The target is the thiamine biosynthesis protein ThiS, from Pseudomonadota.

Target sequence: MKTSIVLFGALREADASGAVELDVPAGSTMAELRELLVAHLAAQAPQVSAGLVRRCAFATDEEILHNHRKVPAGVALAVLPPVSGG

Starting nanobody, numbered sequentially along the chain: EVQLVESGGGVVQPGGSLRLSCAASGFTFSKYDMHWVRQAPGKGPEWVSSIFVNMNIMLYADSVKGRFTISRDNSKNTLYLQMNSLRPEDTALYYCARTPAGAGITGPGGRGFDYSSQGTLVTVSS

In silico complex, binder last:
Amino acid sequence: MKTSIVLFGALREADASGAVELDVPAGSTMAELRELLVAHLAAQAPQVSAGLVRRCAFATDEEILHNHRKVPAGVALAVLPPVSGG
Amino acid sequence: EVQLVESGGGVVQPGGSLRLSCAASGFTFSKYDMHWVRQAPGKGPEWVSSIFVNMNIMLYADSVKGRFTISRDNSKNTLYLQMNSLRPEDTALYYCARTPAGAGITGPGGRGFDYSSQGTLVTVSS
């Protein structure tokens, strides 16, 4: 299924449109989506570290989606890096 | 100068409600993500809720989800927190904070803000 991910913070540099689309297998977990995004950005925007992506939160407009949650169908997601705080 | 001034704190019985306000001035309010943070006596800061400009994302800590509602009114430069079904463990100093729109998420310890208010005390006691 096609999943749209809106890029926040430093991740915005990874795509001029401010978002990426991934083809995500039905039934995938958020942990699996995270690794698909890592792989996608490694090809497209190597300046964005895999470590940064792995520290990000994923959310809908209503909730944070933790790693074992299923990727929701038909909903845009946000990927939110941690704000700098040391 | 940037200012965030909160109000609406007070003493309430368990199960009661309060509405906090945070009035903003000195910056373009609509260009900032806004946050509520609380600090119970003798504890460190705890993130409560955030409202993000992009995608109209509204997020809550698990401890308050379903009881608290964050909102904003850009025409009044004001952030709100509606607190329902209050419990004694909600007793804390509540303050609001900002980050530039789209900067990202604060962690559960409520850090990384470029401005924070001084806070308003909420006491929930039987």

All the structures and binding outcomes here come from computation, and none has been measured.

## Trial 1: position 57

The model suggests that changing the binder's isoleucine 57 to alanine leaves affinity far lower than in the parent, the best design so far, which here is the starting one. Ile57 lies against the target's Phe8 and Asp61, whereas the alanine variant cannot be placed on the target with confidence. A methyl group is probably too short to cover the Phe8 ring.

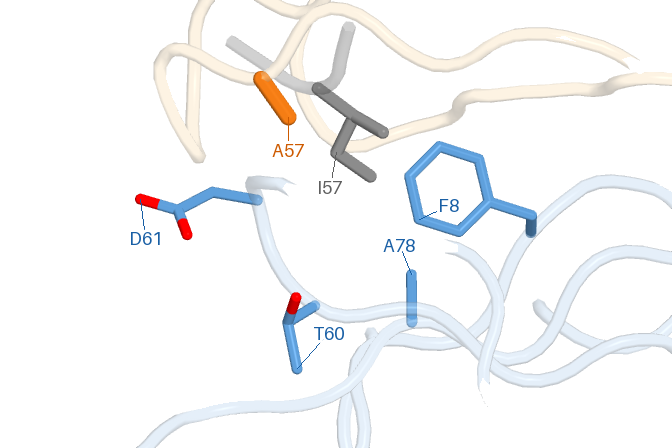
Isoleucine 57 to alanine, with the old side chain in gray, the new one in orange, and the target's Phe8, Thr60, Asp61 and Ala78 in blue. The close-ups each come from a single predicted structure, whose polar contacts are dashed; the text goes by what most predictions agree on, which may be fewer bonds.

## Trial 2: position 99

According to the prediction, threonine 99 to tryptophan makes the binder much worse at holding the target. Thr99 only grazes the target's Val83, and with tryptophan no reliable complex emerges. A light contact need not mean spare room, and the indole may crowd the interface or the binder's own loop.

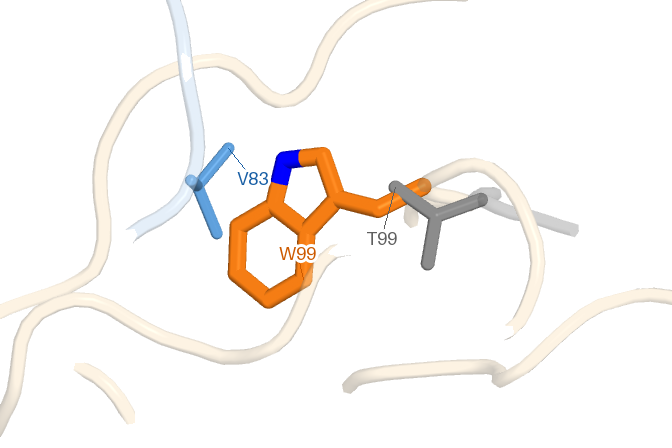
Threonine 99 to tryptophan, beside the target's Val83.

## Trial 3: position 54

For asparagine 54 to tryptophan, the computed verdict is a severely impaired binder. Asn54 rests on the target's Phe8. An aromatic partner for that ring is chemically plausible, but the variant has no dependable binding mode, perhaps because a broad, rigid indole does not fit here.

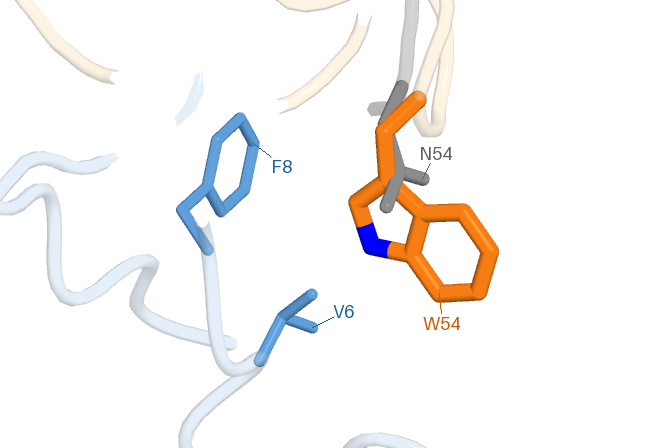
Asparagine 54 to tryptophan, with the target's Val6 and Phe8.

## Trial 4: position 54

Asparagine 54 to lysine seems to help predicted binding. Where asparagine meets only the target's Phe8, lysine also reaches Val6. Its slender, flexible run of methylenes can presumably lie along this hydrophobic patch in a way tryptophan cannot, leaving the charged tip to water. The Lys54 variant becomes the parent.

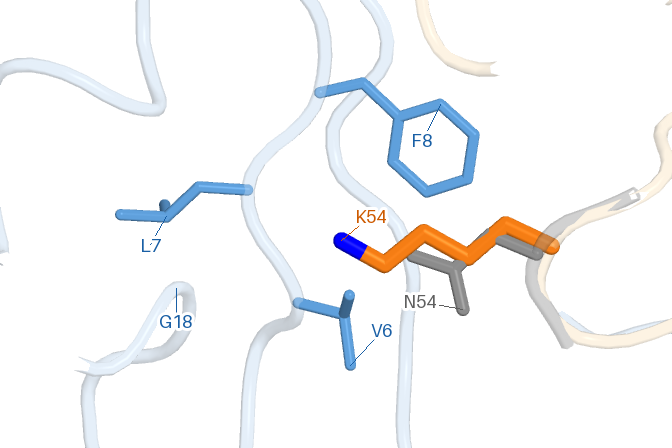
Asparagine 54 to lysine, with the target's Val6, Leu7, Phe8 and Gly18.

## Trial 5: position 55

If methionine 55 changes to serine, the binder's engagement with the target is expected to be badly impaired. Met55 nestles against the target's Val6, Ala76, Leu77 and Ala78, and the serine variant finds no convincing position. This nonpolar surface probably needs a long, greasy side chain, and serine is both short and polar.

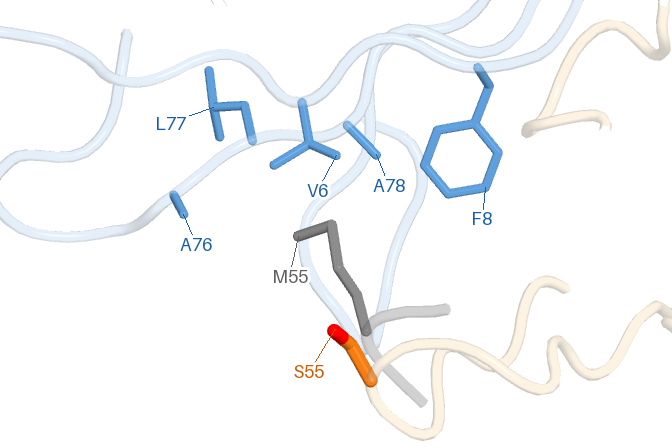
Methionine 55 to serine, with the variant laid onto the parent's pose near the target's Val6, Phe8, Ala76, Leu77 and Ala78.

## Trial 6: position 58

Modelling methionine 58 to tyrosine suggests essentially unchanged binding. Both residues make a backbone-to-backbone hydrogen bond with the target's Asp61, an interaction that requires no particular side chain. The binder's Phe52 picks up a contact with the target's Phe8, without evident benefit, and the parent keeps methionine.

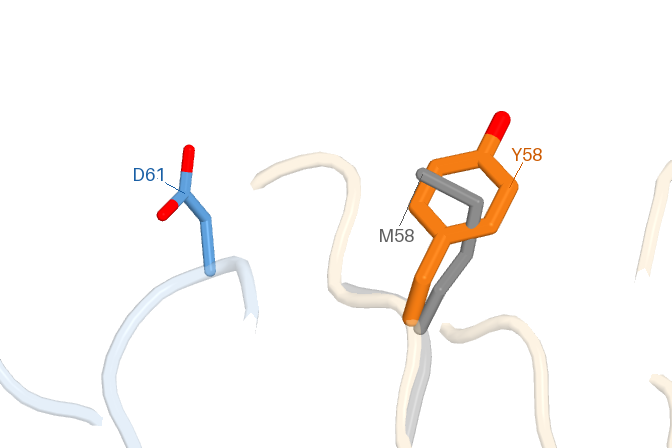
Methionine 58 to tyrosine, beside the target's Asp61.

## Trial 7: position 105

The model suggests that isoleucine 105 to phenylalanine leaves affinity about where it was. Ile105 touches the target's Ala57 and Leu80, while phenylalanine touches Ile64 and Leu80. Both hydrogen-bond through their backbone to that of the target's Pro81 and Val83. This looks like an even trade of hydrophobic contacts, and it is not carried forward.

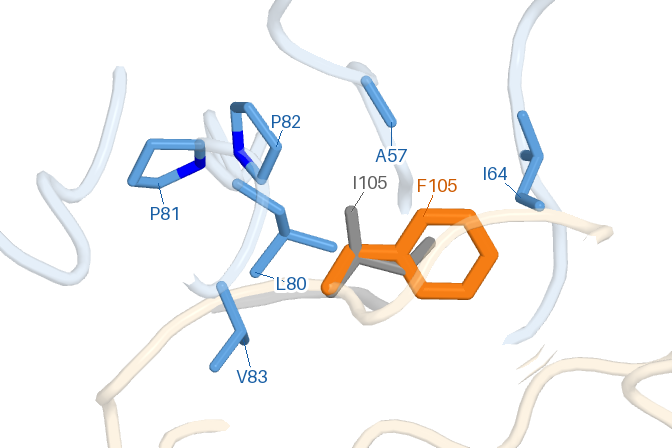
Isoleucine 105 to phenylalanine, among the target's Ala57, Ile64, Leu80, Pro81, Pro82 and Val83.

## Trial 8: position 105

Isoleucine 105 to proline is predicted to make the binder far worse at holding the target. The parent's main-chain bonds to the target's Pro81 and Val83 give way to a complex too uncertain to interpret. Proline has no amide hydrogen to donate and restricts the backbone, so it probably cannot sustain that pairing.

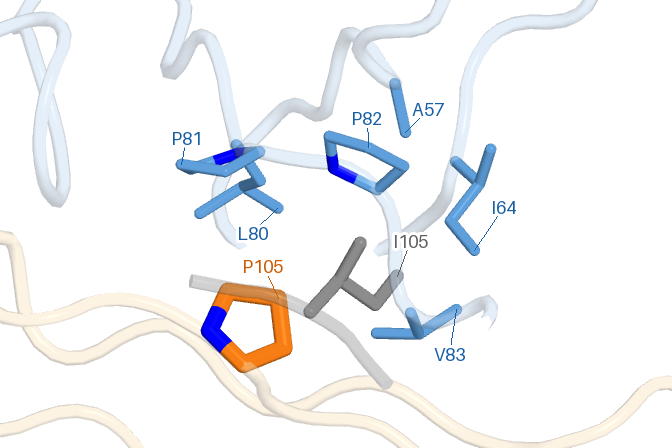
Isoleucine 105 to proline, among the target's Ala57, Ile64, Leu80, Pro81, Pro82 and Val83.

## Trial 9: position 103

For alanine 103 to serine, the computed verdict is an equivalent binder. Either residue merely brushes the target's Gly9, Pro81 and Val83, so the added hydroxyl seems to matter little. Elsewhere, a salt bridge forms between the binder's Lys65 and the target's Glu63, with no net gain. Alanine stays.

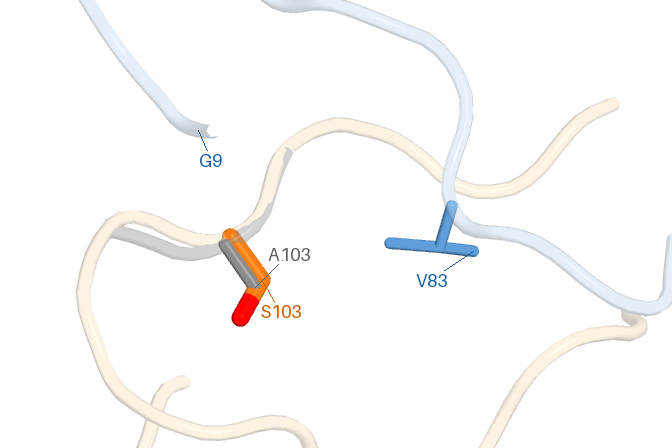
Alanine 103 to serine, with the target's Gly9 and Val83.

## Trial 10: position 59

Leucine 59 to phenylalanine seems to hurt modelled binding a great deal. The binder's Leu59 fits against the target's Ala59, Glu63 and Ile64, but with phenylalanine the model settles on no trustworthy arrangement. Since both side chains are hydrophobic, the likely difficulty is the size and flatness of the ring.

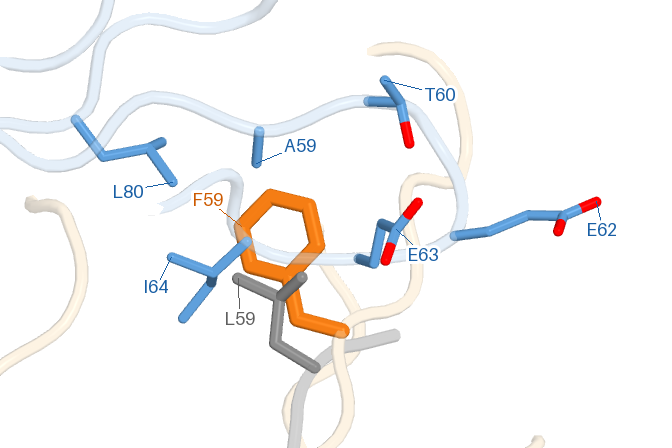
Leucine 59 to phenylalanine, with the target's Ala59, Thr60, Glu62, Glu63, Ile64 and Leu80.

## Trial 11: position 112

With glycine 112 changed to tryptophan, engagement with the target is expected to suffer severely. Gly112 skims the target's C-terminal tail, from Val83 to Gly86, and the variant cannot be positioned reliably. Tryptophan may take space the tail needs, or the binder's loop may depend on glycine's backbone freedom.

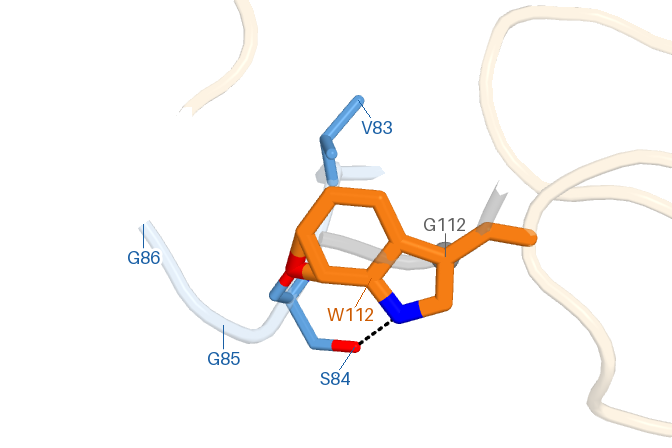
Glycine 112 to tryptophan, beside the target's Val83, Ser84, Gly85 and Gly86.

## Trial 12: position 99

The calculation for threonine 99 to isoleucine suggests much poorer binding. No credible complex results, and threonine's faint contact with the target's Val83 does not explain why. Isoleucine is branched like threonine and far smaller than tryptophan, so the two trials together point to very tight space or a structural role for the hydroxyl.

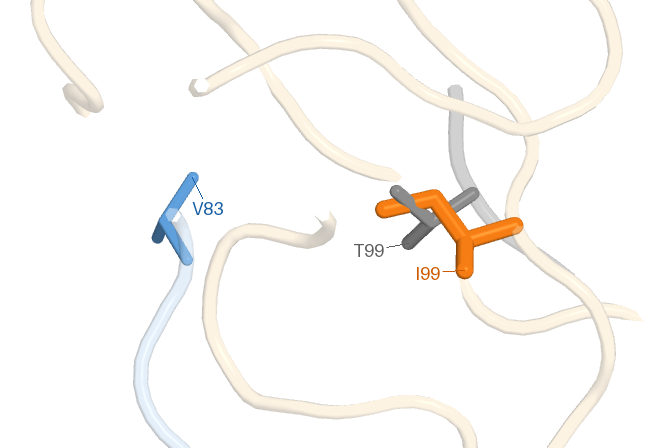
Threonine 99 to isoleucine, beside the target's Val83.

## Trial 13: position 104

The model suggests that glycine 104 to proline leaves affinity far lower than before. Gly104 makes only glancing contact with the target's Leu80, Pro81 and Val83, yet the variant's placement becomes uncertain. A rigid proline could well distort the backbone of the binder's neighbouring Ile105, which hydrogen-bonds to the target.

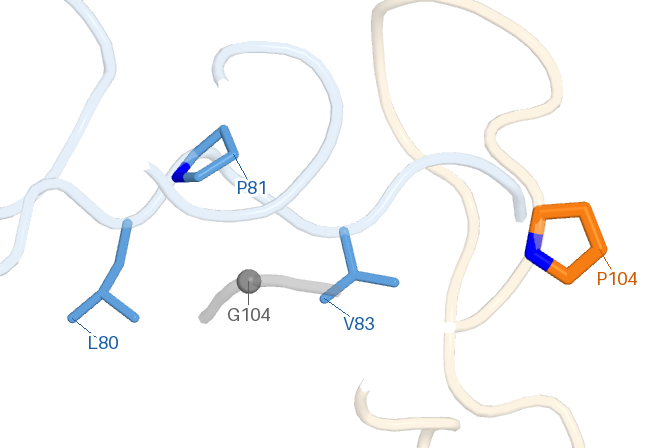
Glycine 104 to proline, with the variant laid onto the parent's pose near the target's Leu80, Pro81 and Val83.

## Trial 14: position 102

According to the prediction, glycine 102 to tyrosine makes the binder worse at holding the target. The main-chain hydrogen bond to the target's Gly9 survives, and the ring adds contacts with Phe8 and Arg12. The binder's Phe52 also meets Phe8, but its Met55 loses touch with the target's Ala78. Accommodating the ring may shift the binder enough to outweigh the added contacts.

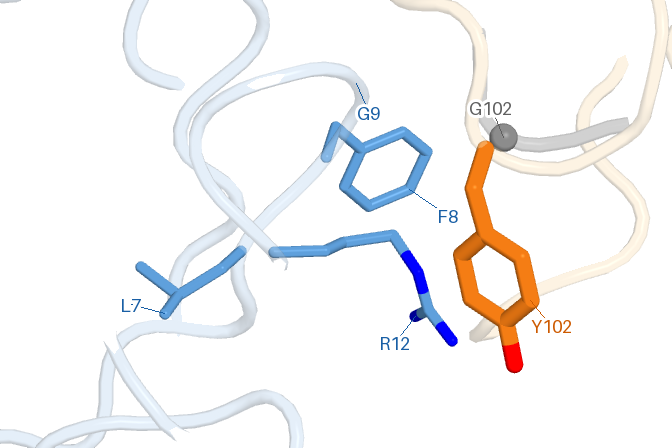
Glycine 102 to tyrosine, with the target's Leu7, Phe8, Gly9 and Arg12.

## Trial 15: position 105

For isoleucine 105 to leucine, the computed verdict is an improved binder. Leucine keeps the backbone bonds to the target's Pro81 and Val83 and the contact with Leu80, and exchanges the target's Ala57 for Ile64. The binder's Lys65 also pairs with the target's Glu63.

Phenylalanine has the same partners, and the Ser103 variant the same salt bridge, both without benefit, so the contacts alone do not explain the gain. Leucine's shape may simply fit better. The new parent carries Lys54 and Leu105.

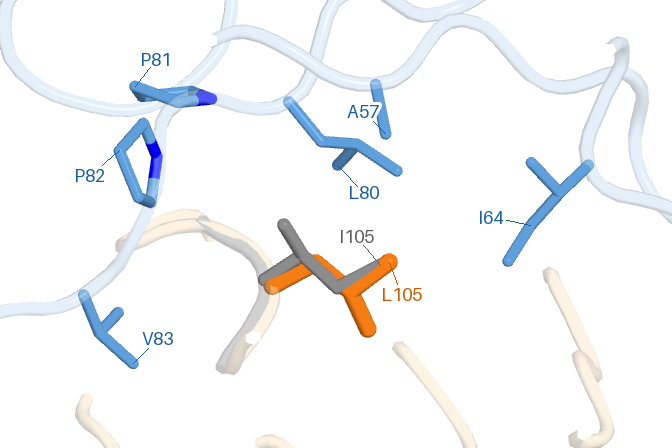
Isoleucine 105 to leucine, among the target's Ala57, Ile64, Leu80, Pro81, Pro82 and Val83.

## Trial 16: position 58

Methionine 58 to histidine seems to help predicted binding. The backbone hydrogen bond to the target's Asp61 persists and nothing new appears, so the contacts offer no reason. A compact, polar imidazole might suit this acidic loop of the target better than methionine or tyrosine, although tyrosine was tried on an earlier parent. His58 joins Lys54 and Leu105 in the parent.

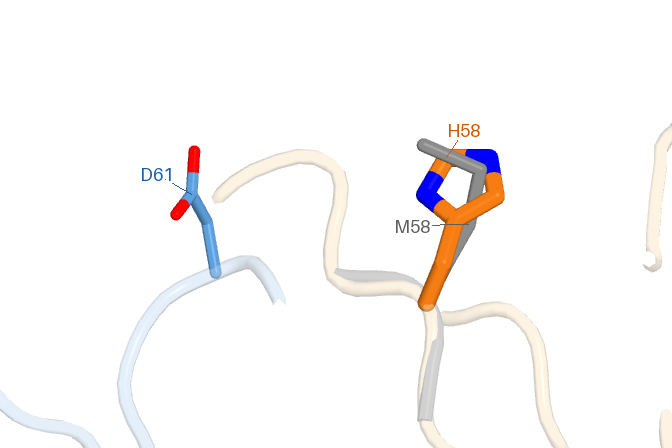
Methionine 58 to histidine, beside the target's Asp61.

## Trial 17: position 59

If this newer parent takes on leucine 59 to phenylalanine, its engagement is predicted to be greatly impaired, as in trial 10. This time the ring can be placed: it keeps leucine's contacts with the target's Ala59, Glu63 and Ile64 and adds Glu62. The backbone of the binder's Ala101 gains a hydrogen bond to the target's Arg12, while the binder's Lys65 loses its salt bridge to Glu63. The larger ring apparently touches more of the target while fitting it less well.

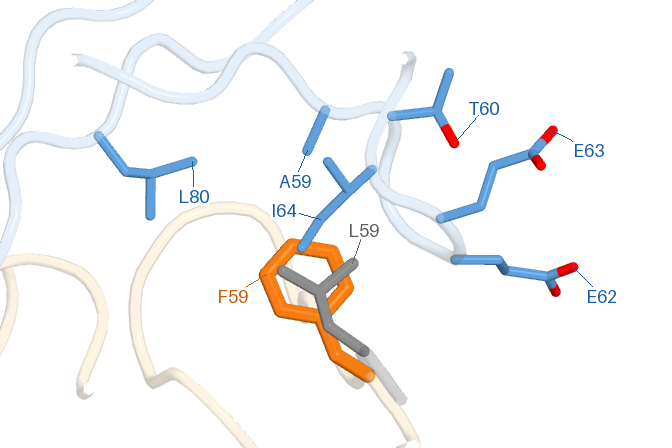
Leucine 59 to phenylalanine, with the target's Ala59, Thr60, Glu62, Glu63, Ile64 and Leu80.

## Trial 18: position 102

Modelling glycine 102 to arginine suggests far poorer binding. The backbone bond to the target's Gly9 disappears, and the arginine makes only a fleeting approach to the target's Arg12. The binder's Leu105 loses both its contact with the target's Leu80 and its bonds to Pro81 and Val83. New contacts from the binder's Phe52 and Met55 to the target's Phe8 do not compensate. Bulk is probably unwelcome here, as with tyrosine, and repulsion from Arg12 may help dislodge the loop.

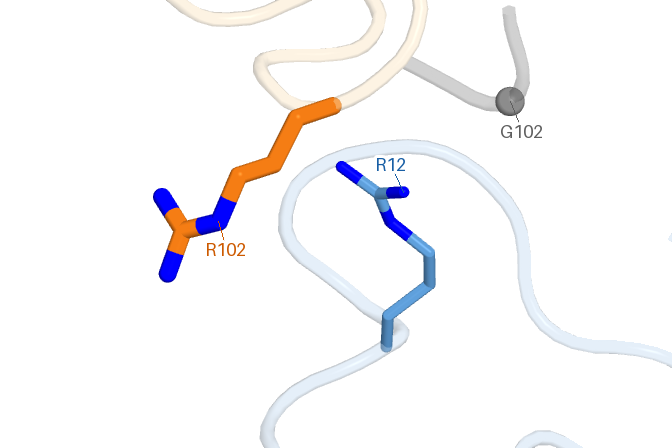
Glycine 102 to arginine, with the parent laid onto the variant's pose beside the target's Arg12.

## Trial 19: position 54

The model suggests that lysine 54 to alanine leaves affinity lower than before. Alanine still touches the target's Phe8 but no longer reaches Val6. The change also removes a positive charge from near the target's Arg12, so lysine's reach appears to be worth more than any repulsion costs. Lysine stays.

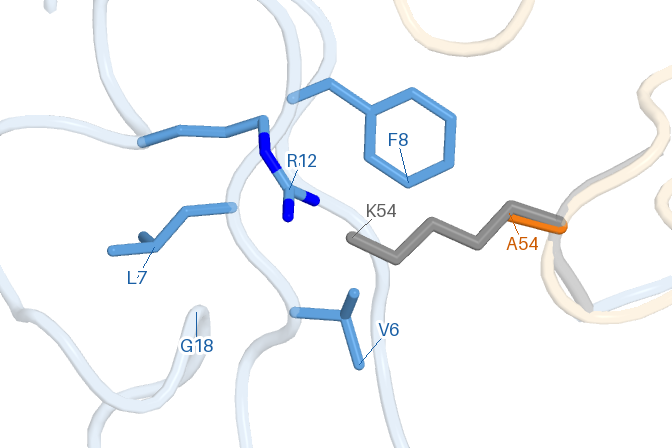
Lysine 54 to alanine, with the target's Val6, Leu7, Phe8, Arg12 and Gly18.

## The resulting design

The best design of the series carries asparagine 54 to lysine, methionine 58 to histidine and isoleucine 105 to leucine. It is predicted to bind far better than the starting design, with moderate confidence in the modelled interface.

Final sequence: EVQLVESGGGVVQPGGSLRLSCAASGFTFSKYDMHWVRQAPGKGPEWVSSIFVKMNIHLYADSVKGRFTISRDNSKNTLYLQMNSLRPEDTALYYCARTPAGAGLTGPGGRGFDYSSQGTLVTVSS

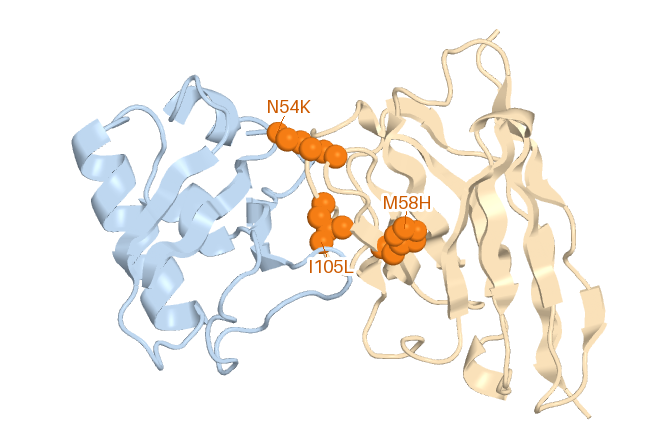
The whole final complex, with the target in pale blue, the binder in pale orange and the side chains that differ from the start as orange spheres.

## What this target wants from a binder

The predictions favor covering the target's hydrophobic surface around Val6, Phe8 and Ala76 to Ala78 with nonaromatic side chains of sufficient reach. The binder's Lys54, Met55 and Ile57 do this. Cutting any of them back to a small residue weakens predicted binding, as does tryptophan at 54.

Along the target's acidic loop, they favor histidine at binder position 58, its backbone bonded to the target's Asp61, and leucine over phenylalanine at 59. In the final model, the binder's Lys65 pairs with the target's Glu63, though this bridge comes and goes among variants. The binder's Trp47 and Phe52, neither of them varied, rest on the target's Ile64 and Leu80 respectively.

The binder's long loop is held largely through its main chain, from Gly102 to the target's Gly9 and from Leu105 to the target's Pro81 and Val83. Position 105 accepts several hydrophobic side chains, with leucine preferred. The predictions favor keeping Thr99 and the glycines at 102, 104 and 112, and avoiding proline at 104 or 105, bulk at 99, 102 or 112, and particularly arginine at 102, next to the target's Arg12. Throughout, they favor good fit and intact backbone pairing over simply adding contacts.